Researcher: The target is the cytotoxic translational repressor of a toxin-antitoxin stability system from Eubacteriales: MRFVTTEKFERSFNRLSNQHALAVEKAIRMLTENTKHPSLRVKRVKGTKDIWEASATRSLRITFRFLAPDLIQLRNVGTHEQVFRPPY

The starting nanobody, numbered sequentially along its chain, is: QWQLVESGGGLVQAGGSLRLSCTASGFTVSSYNMAWYRQTAGNEREWVAFITDDGDIGYAKSVKGRFTISRDNAKNTVYLQMNSLKPEDTAVYYCATAEPPESDEVEYHWGQGTPVTVSS

In silico complex, binder last:
């Protein structure tokens, strides 16, 4: 599984503490290995066509979408309130 | 029910250009994310370019600056304009999409491919 990022993802990621950035990097590696890893709690965001969420920690979420076979787009990262607002 | 048909492949000399077309039926290309892949002999398919439903575009490093993805919603078609072609671009080119599922599984749709040969 390969990934690309949005500018919003890059900016949100750069605002994270070092400890949170390491947790998010681990979650991204797990996502690219297997989107069904139980600790990621991957699920589609209700009310969206193709936005998915994964948990990097108890409080940190990554929003992403499947672009095509073997390719995902990381869209945003942050707390639930920060990421679960349009356009995700 | 969803179908993708590629066309426009062929033989071209190095430095030349081709435009590939991917025509969809059963869905509207502007409502979904679309991508081009290519496959060389003995290798796995590799991603080449994408265009999203909201207009984001990306390219693999090996083609950036030479290839352009676009779409024509009236024709329900996605294009790959390939300029400055190199022998290394020789491959079968596929378009693909991810169908948003009703369940937690994503469904993928592929075209049958269009061969491109770039001669030196």
């Amino acid at each position: 599984m390969r990934f690309v990022t949005t500018e919003k993802f890059e900016r949100s990621f750069n605002r994270l503490s070092n400890q949170h950035a390491l947790a998010v990097e681990k979650a991204i590696r797990m996502l690219t290995e297997n989107t069904k890893h139980p600790s990621l709690r991957v699920k589609r965001v209700k009310g969206t066509k193709d936005i998915w969420e994964a948990s990097a920690t108890r409080s940190l979420r990554i929003t992403f979408r499947f672009l095509a076979p073997d390719l995902i787009q990381l869209r945003n990262v942050g707390t639930h309130e920060q990421v679960f607002r349009p356009p995700y | 029910q969803w179908q993708l048909v590629e066309s426009g492949g062929g033989l071209v000399q190095a430095g030349g250009s081709l435009r590939l077309s991917c025509t969809a039926s059963g869905f509207t290309v502007s409502s979904y994310n679309m991508a081009w892949y290519r496959q060389t002999a003995g290798n796995e398919r590799e991603w080449v370019a994408f265009i999203t439903d909201d207009g984001d575009i990306g390219y693999a490093k090996s083609v950036k600056g030479r290839f352009t993805i676009s779409r024509d919603n009236a024709k329900n078609t996605v294009y790959l304009q390939m300029n400055s072609l190199k022998p290394e671009d020789t491959a079968v080119y596929y378009c693909a999409t991810a169908e948003p599922p009703e369940s937690d599984e994503v469904e993928y749709h592929w075209g049958q491919g269009t061969p491109v040969t770039v001669s030196s």

Modeller: The structures and effects discussed here are computed predictions, plausible but never measured.

Researcher: The first step changes binder Glu102 to Asp in CDR3, where the glutamate only grazes target Arg44. Is that a gain, a loss or neutral for binding?

Modeller: Neutral, as predicted. The shorter acid finds no lasting partner, and there was probably little to lose. The starting design remains the baseline.

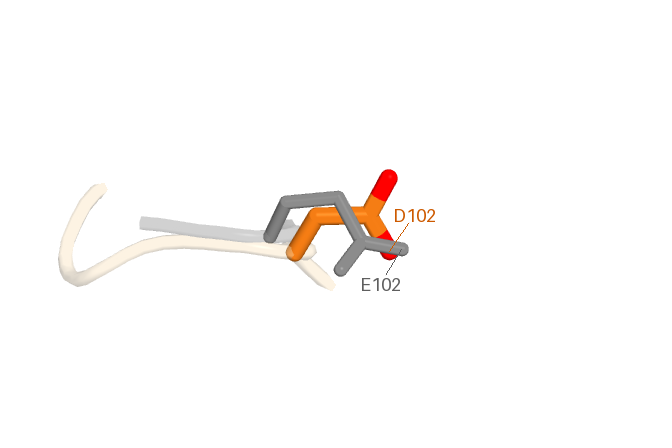
Glu102 to Asp, with the old side chain gray and the new one orange; target residues, blue in close-ups, are too distant to appear. These views use one predicted model apiece and draw its polar contacts as dashes; a bond that most other predictions lack is treated as absent in the text.

Researcher: Binder Phe50, in CDR2, rests against target Val4, Leu67 and Leu71. What's the verdict on Phe50 to Trp?

Modeller: Unfavourable, with weaker predicted binding. The variant has no reliable placement, so I can only infer that the larger ring crowds this hydrophobic patch.

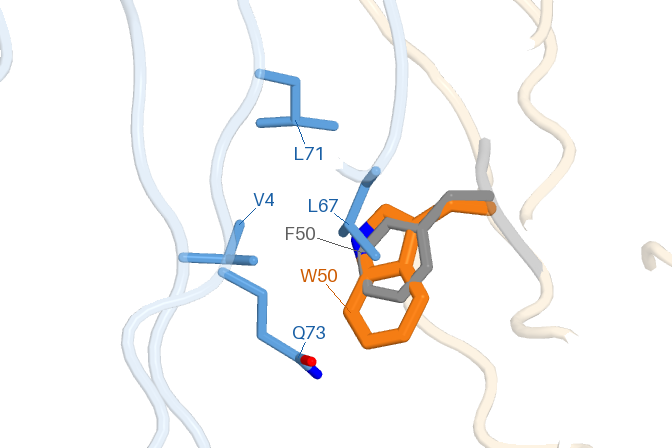
Phe50 to Trp, with target Val4, Leu67, Leu71 and Gln73.

Researcher: Binder Ala98 lies against target Phe66. Does the nanobody bind better with Ala98 to Ile?

Modeller: No, about the same in the model. Isoleucine also reaches target Ala68 and Pro69, but binder Phe50 loses target Leu71 and binder Tyr108 loses target Ala68. These changes may cancel out.

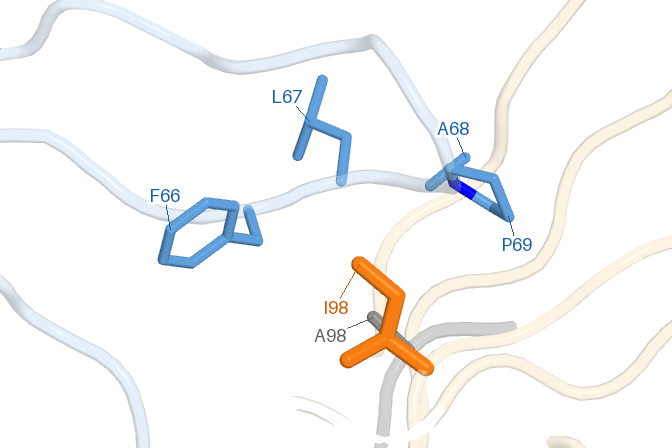
Ala98 to Ile, with target Phe66, Leu67, Ala68 and Pro69.

Researcher: Binder Asp104 brushes target Trp52. Would Asp104 to Arg make the complex more or less stable?

Modeller: About equally stable, by prediction. Arginine only skims target Lys36, Val42 and Trp52, which may be why reversing the charge matters little.

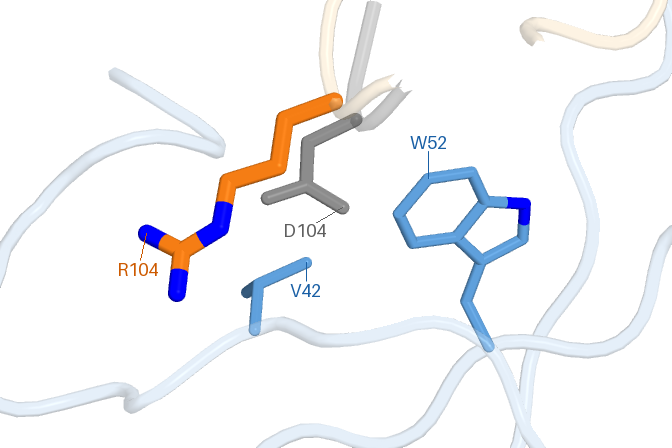
Asp104 to Arg, with target Val42 and Trp52.

Researcher: Binder Asn33, in CDR1, hydrogen-bonds to the target's Phe66 backbone and touches its Leu67, while binder Phe50 covers the hydrophobic patch. Do Asn33 to Ser and Phe50 to Val together improve recognition?

Modeller: Yes, predicted recognition improves, and both enter the baseline. Ser33 keeps target Leu67 without the hydrogen bond, Val50 keeps target Leu67 and Leu71, and binder Thr52 stops leaning on target Arg65. Those losses don't explain the gain. Smaller side chains may ease the fit, but neither substitution can be credited alone.

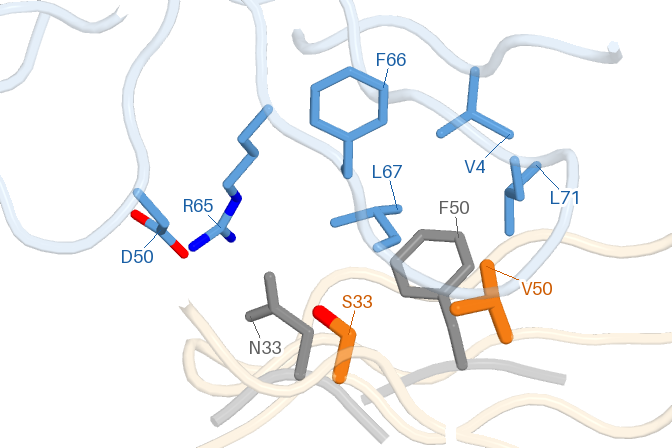
Asn33 to Ser and Phe50 to Val, with target Val4, Arg65, Phe66, Leu67 and Leu71.

Researcher: Binder Ser33 now touches target Leu67, and binder Tyr108 covers target Ala68 and Pro69. How would you label Ser33 to Pro with Tyr108 to Phe?

Modeller: A predicted loss. Both keep their contacts, Phe108 adds target Phe66, and binder Val106 gains target Trp52, so the contacts offer no explanation. Proline may strain CDR1, or the tyrosine hydroxyl may matter.

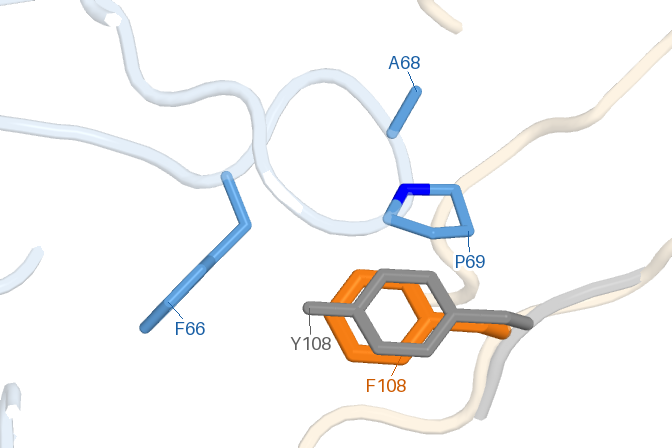
Tyr108 to Phe, with target Phe66, Ala68 and Pro69.

Researcher: Binder Thr97 just reaches target Leu67, Ala68 and Pro69. What's the verdict on Thr97 to Phe, paired with Ser33 to Met beside that same leucine?

Modeller: Strongly unfavourable, with much weaker binding expected. No dependable pose emerges. Either larger side chain could overcrowd the area around target Leu67.

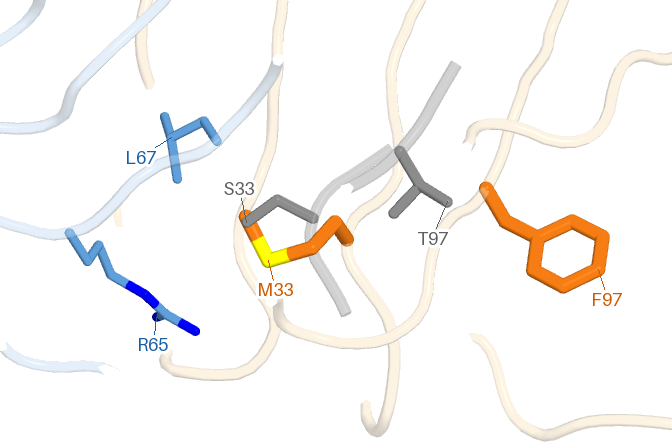
Ser33 to Met and Thr97 to Phe, with target Arg65 and Leu67.

Researcher: In this baseline, binder Ala98 lightly touches target Phe66, Leu67 and Ala68. Is binding better with Ala98 to Asp?

Modeller: No, it is predicted to be far worse, with no convincing bound arrangement. Isoleucine was tolerated earlier, so the likely problem is burying a charge against a nonpolar surface.

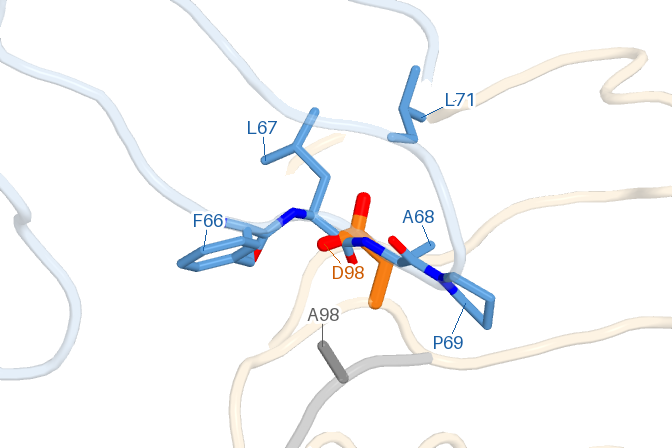
Ala98 to Asp, laid onto the earlier design's pose, with target Phe66, Leu67, Ala68, Pro69 and Leu71.

Researcher: Binder Pro100, in CDR3, sits against target Lys49. Would Pro100 to Tyr leave the complex more or less stable?

Modeller: More stable in the model, and it joins the baseline. Tyrosine keeps target Lys49, adds target Asp50 and Phe66, and hydrogen-bonds to the latter's backbone. Binder Val106 also gains target Trp52. A broad ring with a polar tip seems to suit this mixed surface.

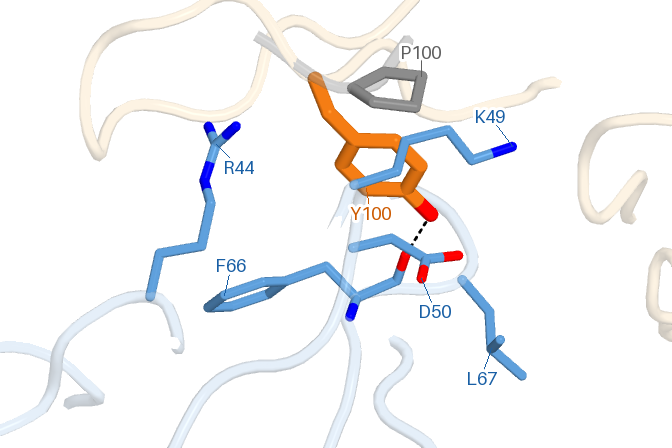
Pro100 to Tyr, with target Arg44, Lys49, Asp50, Phe66 and Leu67.

Researcher: Binder Glu105 forms a salt bridge with target Lys36. Does Glu105 to Met improve recognition?

Modeller: No, computed recognition worsens. Methionine finds no steady partner, so the charge pair is apparently lost with nothing in return.

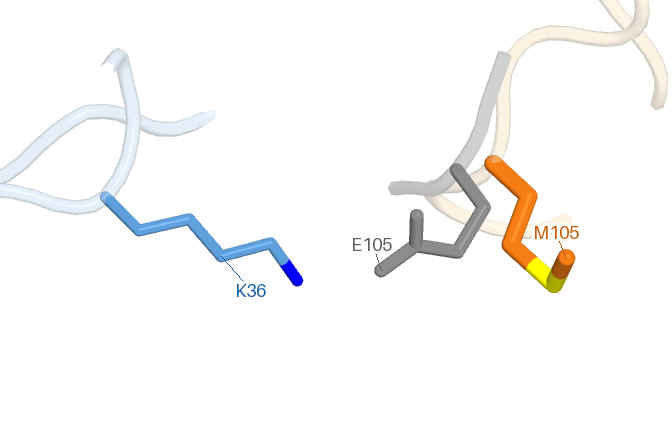
Glu105 to Met, with target Lys36.

Researcher: Binder Asp53, in CDR2, pairs with target Arg65 but sits near the like charge of target Asp50. Is Asp53 to Pro a gain, a loss or neutral?

Modeller: Neutral by prediction, so aspartate stays. Proline scarcely meets target Arg65, while binder Asp54 gains a salt bridge to target Arg75. That bridge and the relieved repulsion may offset the lost attraction.

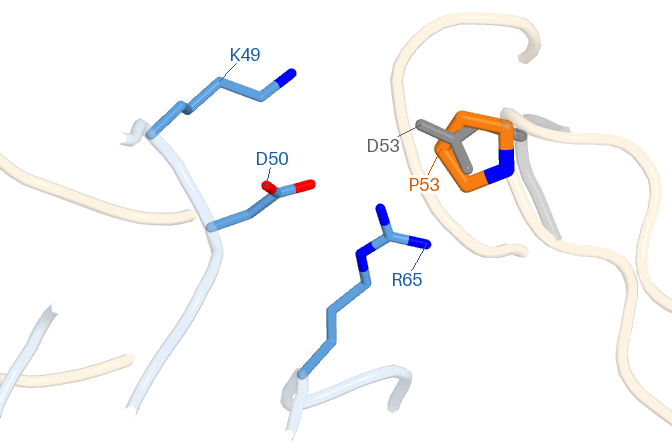
Asp53 to Pro, with target Lys49, Asp50 and Arg65.

Researcher: Binder Tyr100 engages target Lys49, Asp50 and Phe66, and binder Val106 meets target Trp52 and Phe66. What's the verdict on Tyr100 to Asp with Val106 to Leu?

Modeller: Very unfavourable, with far weaker modelled binding. Asp100 only grazes target Lys49, and Leu106 hardly reaches target Phe66. Binder Ser31 loses its backbone hydrogen bond to target Lys49, and binder Tyr37 and Tyr108 leave target Ala68. Replacing a ring with an acid near target Asp50 is a plausible cause, though leucine may contribute.

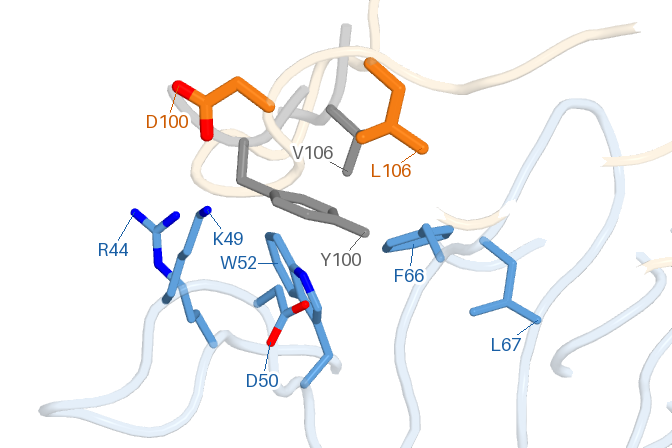
Tyr100 to Asp and Val106 to Leu, with target Lys49, Asp50, Trp52 and Phe66.

Researcher: Binder Thr52 rests on target Leu67. Does the nanobody bind better with Thr52 to Tyr?

Modeller: No, far worse in the prediction, and its position on the target becomes uncertain. There is probably no room for a ring here.

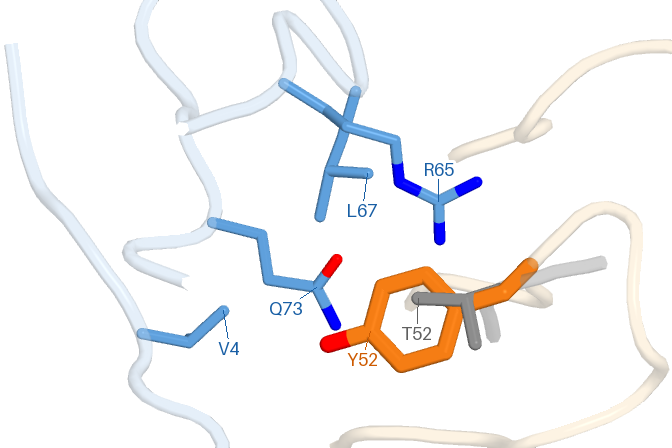
Thr52 to Tyr, with target Val4, Arg65, Leu67 and Gln73.

Researcher: Binder Asp104 now skims target Arg44 and Trp52. With Asp104 to Tyr, would the complex be more or less stable?

Modeller: Less stable, as computed. Tyrosine lies against target Arg44, but binder Val106 loses target Trp52. The ring may not repay removing an acid near that arginine.

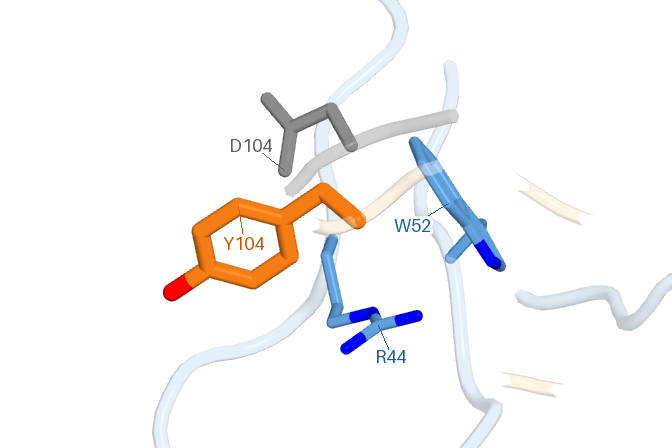
Asp104 to Tyr, with target Arg44 and Trp52.

Researcher: From those same light contacts, does Asp104 to Phe improve recognition?

Modeller: No, predicted recognition worsens. Phenylalanine merely brushes target Trp52. Since arginine was tolerated in an earlier baseline, this edge position may prefer a well-hydrated side chain of either charge to an aromatic one.

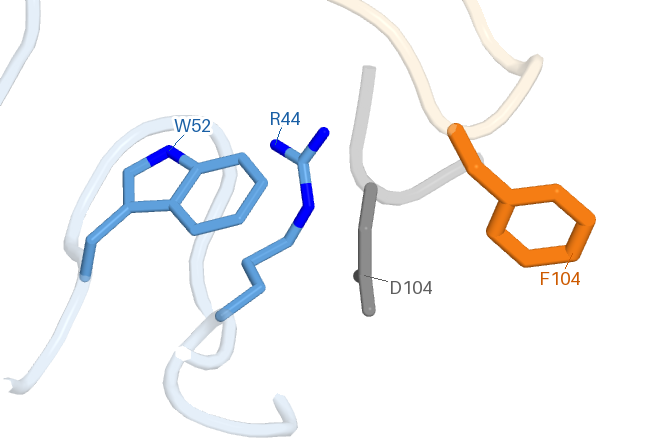
Asp104 to Phe, with target Arg44 and Trp52.

Researcher: Binder Thr97 borders target Leu67 through Pro69, while binder Tyr100 holds target Lys49, Asp50 and Phe66. How would you label Thr97 to Phe with Tyr100 to Asp?

Modeller: A large predicted loss. Neither new residue keeps a stable contact, and the binder shifts. Its Tyr37 trades target Ala68 and the Pro69 backbone bond for a hydrogen bond to target Asp70, and its Pro101 moves onto target Phe66 and Leu67. Both substitutions appear only in pairs, so the blame can't be divided.

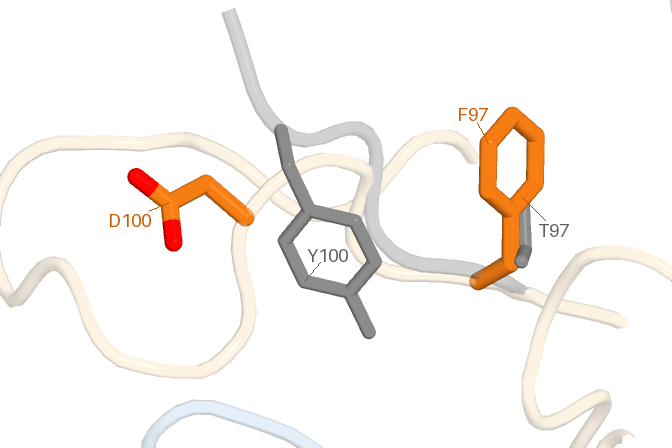
Thr97 to Phe and Tyr100 to Asp, with the old binder laid onto the new pose and no target residue near enough to draw.

Researcher: Binder Tyr108 covers target Ala68 and Pro69. What's the verdict on Tyr108 to Val?

Modeller: Strongly unfavourable, with much weaker predicted binding. Valine retains only target Pro69, although binder Ala98 picks up target Ala68. Binder Tyr100 loses target Lys49, Asp50 and its hydrogen bond to Phe66, suggesting that the ring at 108 helps position CDR3.

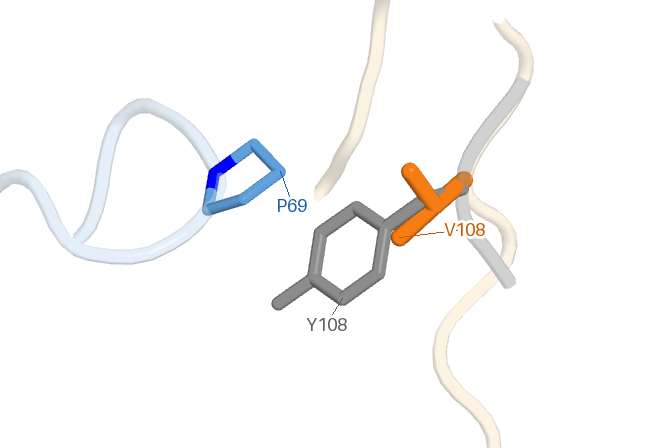
Tyr108 to Val, with target Pro69 and the old binder laid onto the new pose.

Researcher: Binder Asp53 still bridges to target Arg65 beside target Asp50. Is binding better with Asp53 to Lys?

Modeller: Yes, better in the model, and this becomes the baseline. Lysine forms a salt bridge with target Asp50 and lies along target Arg65 despite their like charges. Binder Asp54 gains a bridge to target Arg75, while binder Ser31 loses its bond to target Lys49. Proline also allowed the Arg75 bridge without a net benefit, so pairing with Asp50 is the likelier reason.

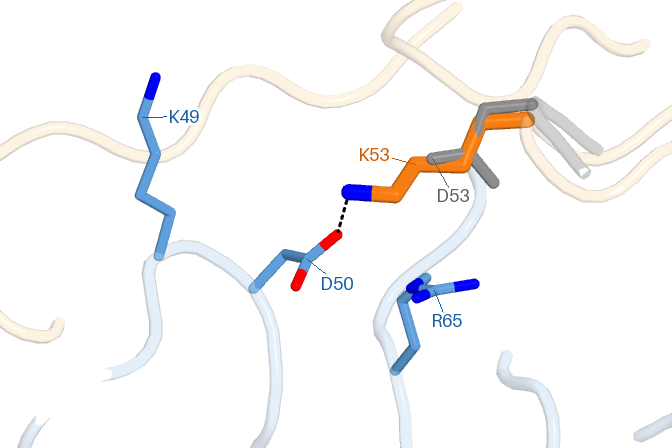
Asp53 to Lys, with target Lys49, Asp50 and Arg65.

Researcher: Binder Lys53 now pairs with target Asp50, and binder Pro101 makes a backbone hydrogen bond to target Arg44. Would Lys53 to Asp with Pro101 to Gln make the complex more or less stable?

Modeller: Less stable, by prediction. Asp53 regains its bridge to target Arg65 but again faces target Asp50, and Gln101 only brushes target Arg44. Binder Glu102 takes over the backbone bond, but binder Asp54 loses target Arg75, and binder Tyr100 loses packing against target Trp52 and Phe66. Undoing the lysine probably contributes, and glutamine's own effect is unclear.

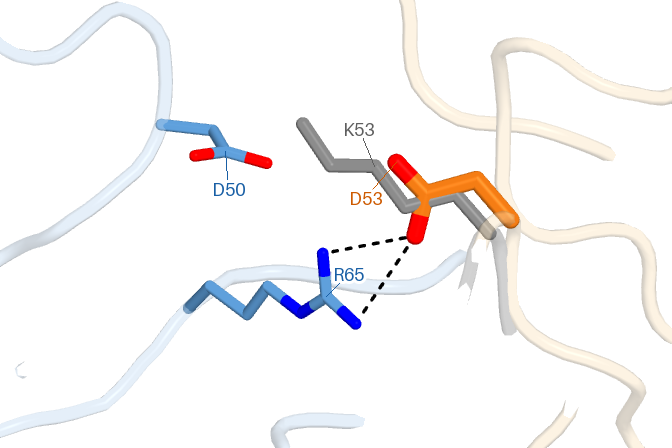
Lys53 to Asp, with target Asp50 and Arg65.

Researcher: Which design comes out best overall?

Modeller: The one carrying Asn33 to Ser, Phe50 to Val, Asp53 to Lys and Pro100 to Tyr, predicted to bind far better than the start: QWQLVESGGGLVQAGGSLRLSCTASGFTVSSYSMAWYRQTAGNEREWVAVITKDGDIGYAKSVKGRFTISRDNAKNTVYLQMNSLKPEDTAVYYCATAEYPESDEVEYHWGQGTPVTVSS

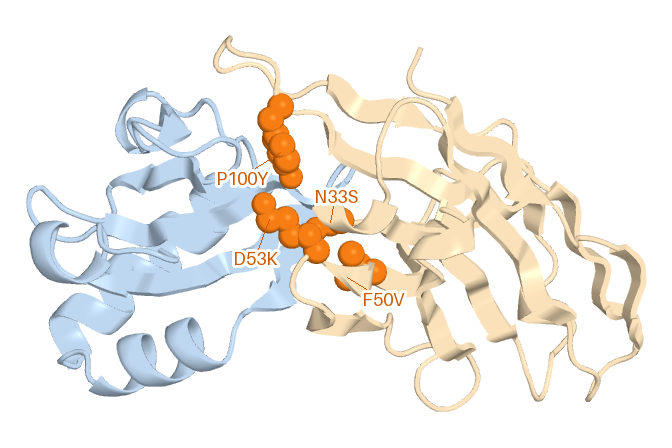
The whole final complex, with the target pale blue, the binder pale orange and the changed side chains as orange spheres.

Researcher: What does this target want from a binder?

Modeller: The predictions favour close cover of the target's nonpolar stretch from Phe66 to Pro69, along with its Leu71. Compact binder residues Ser33, Val50 and Thr52 surround target Leu67, while framework Tyr37, Trp47 and Trp110 supply aromatic surface. CDR3 does best with tyrosine at 100, for packing and a hydrogen bond to the target backbone, and tyrosine at 108 over target Ala68 and Pro69. Its Val106 meets target Trp52 and Phe66.

Around that core, they favour matched charges: binder Lys53 with target Asp50, binder Asp54 with target Arg65 and Arg75, binder Asp104 with target Arg44, and binder Glu105 with target Lys36. In the binder, they argue against oversized rings at 50 and 52, an acid at 98, aromatics at 104, removing the charge at 105 and shrinking 108.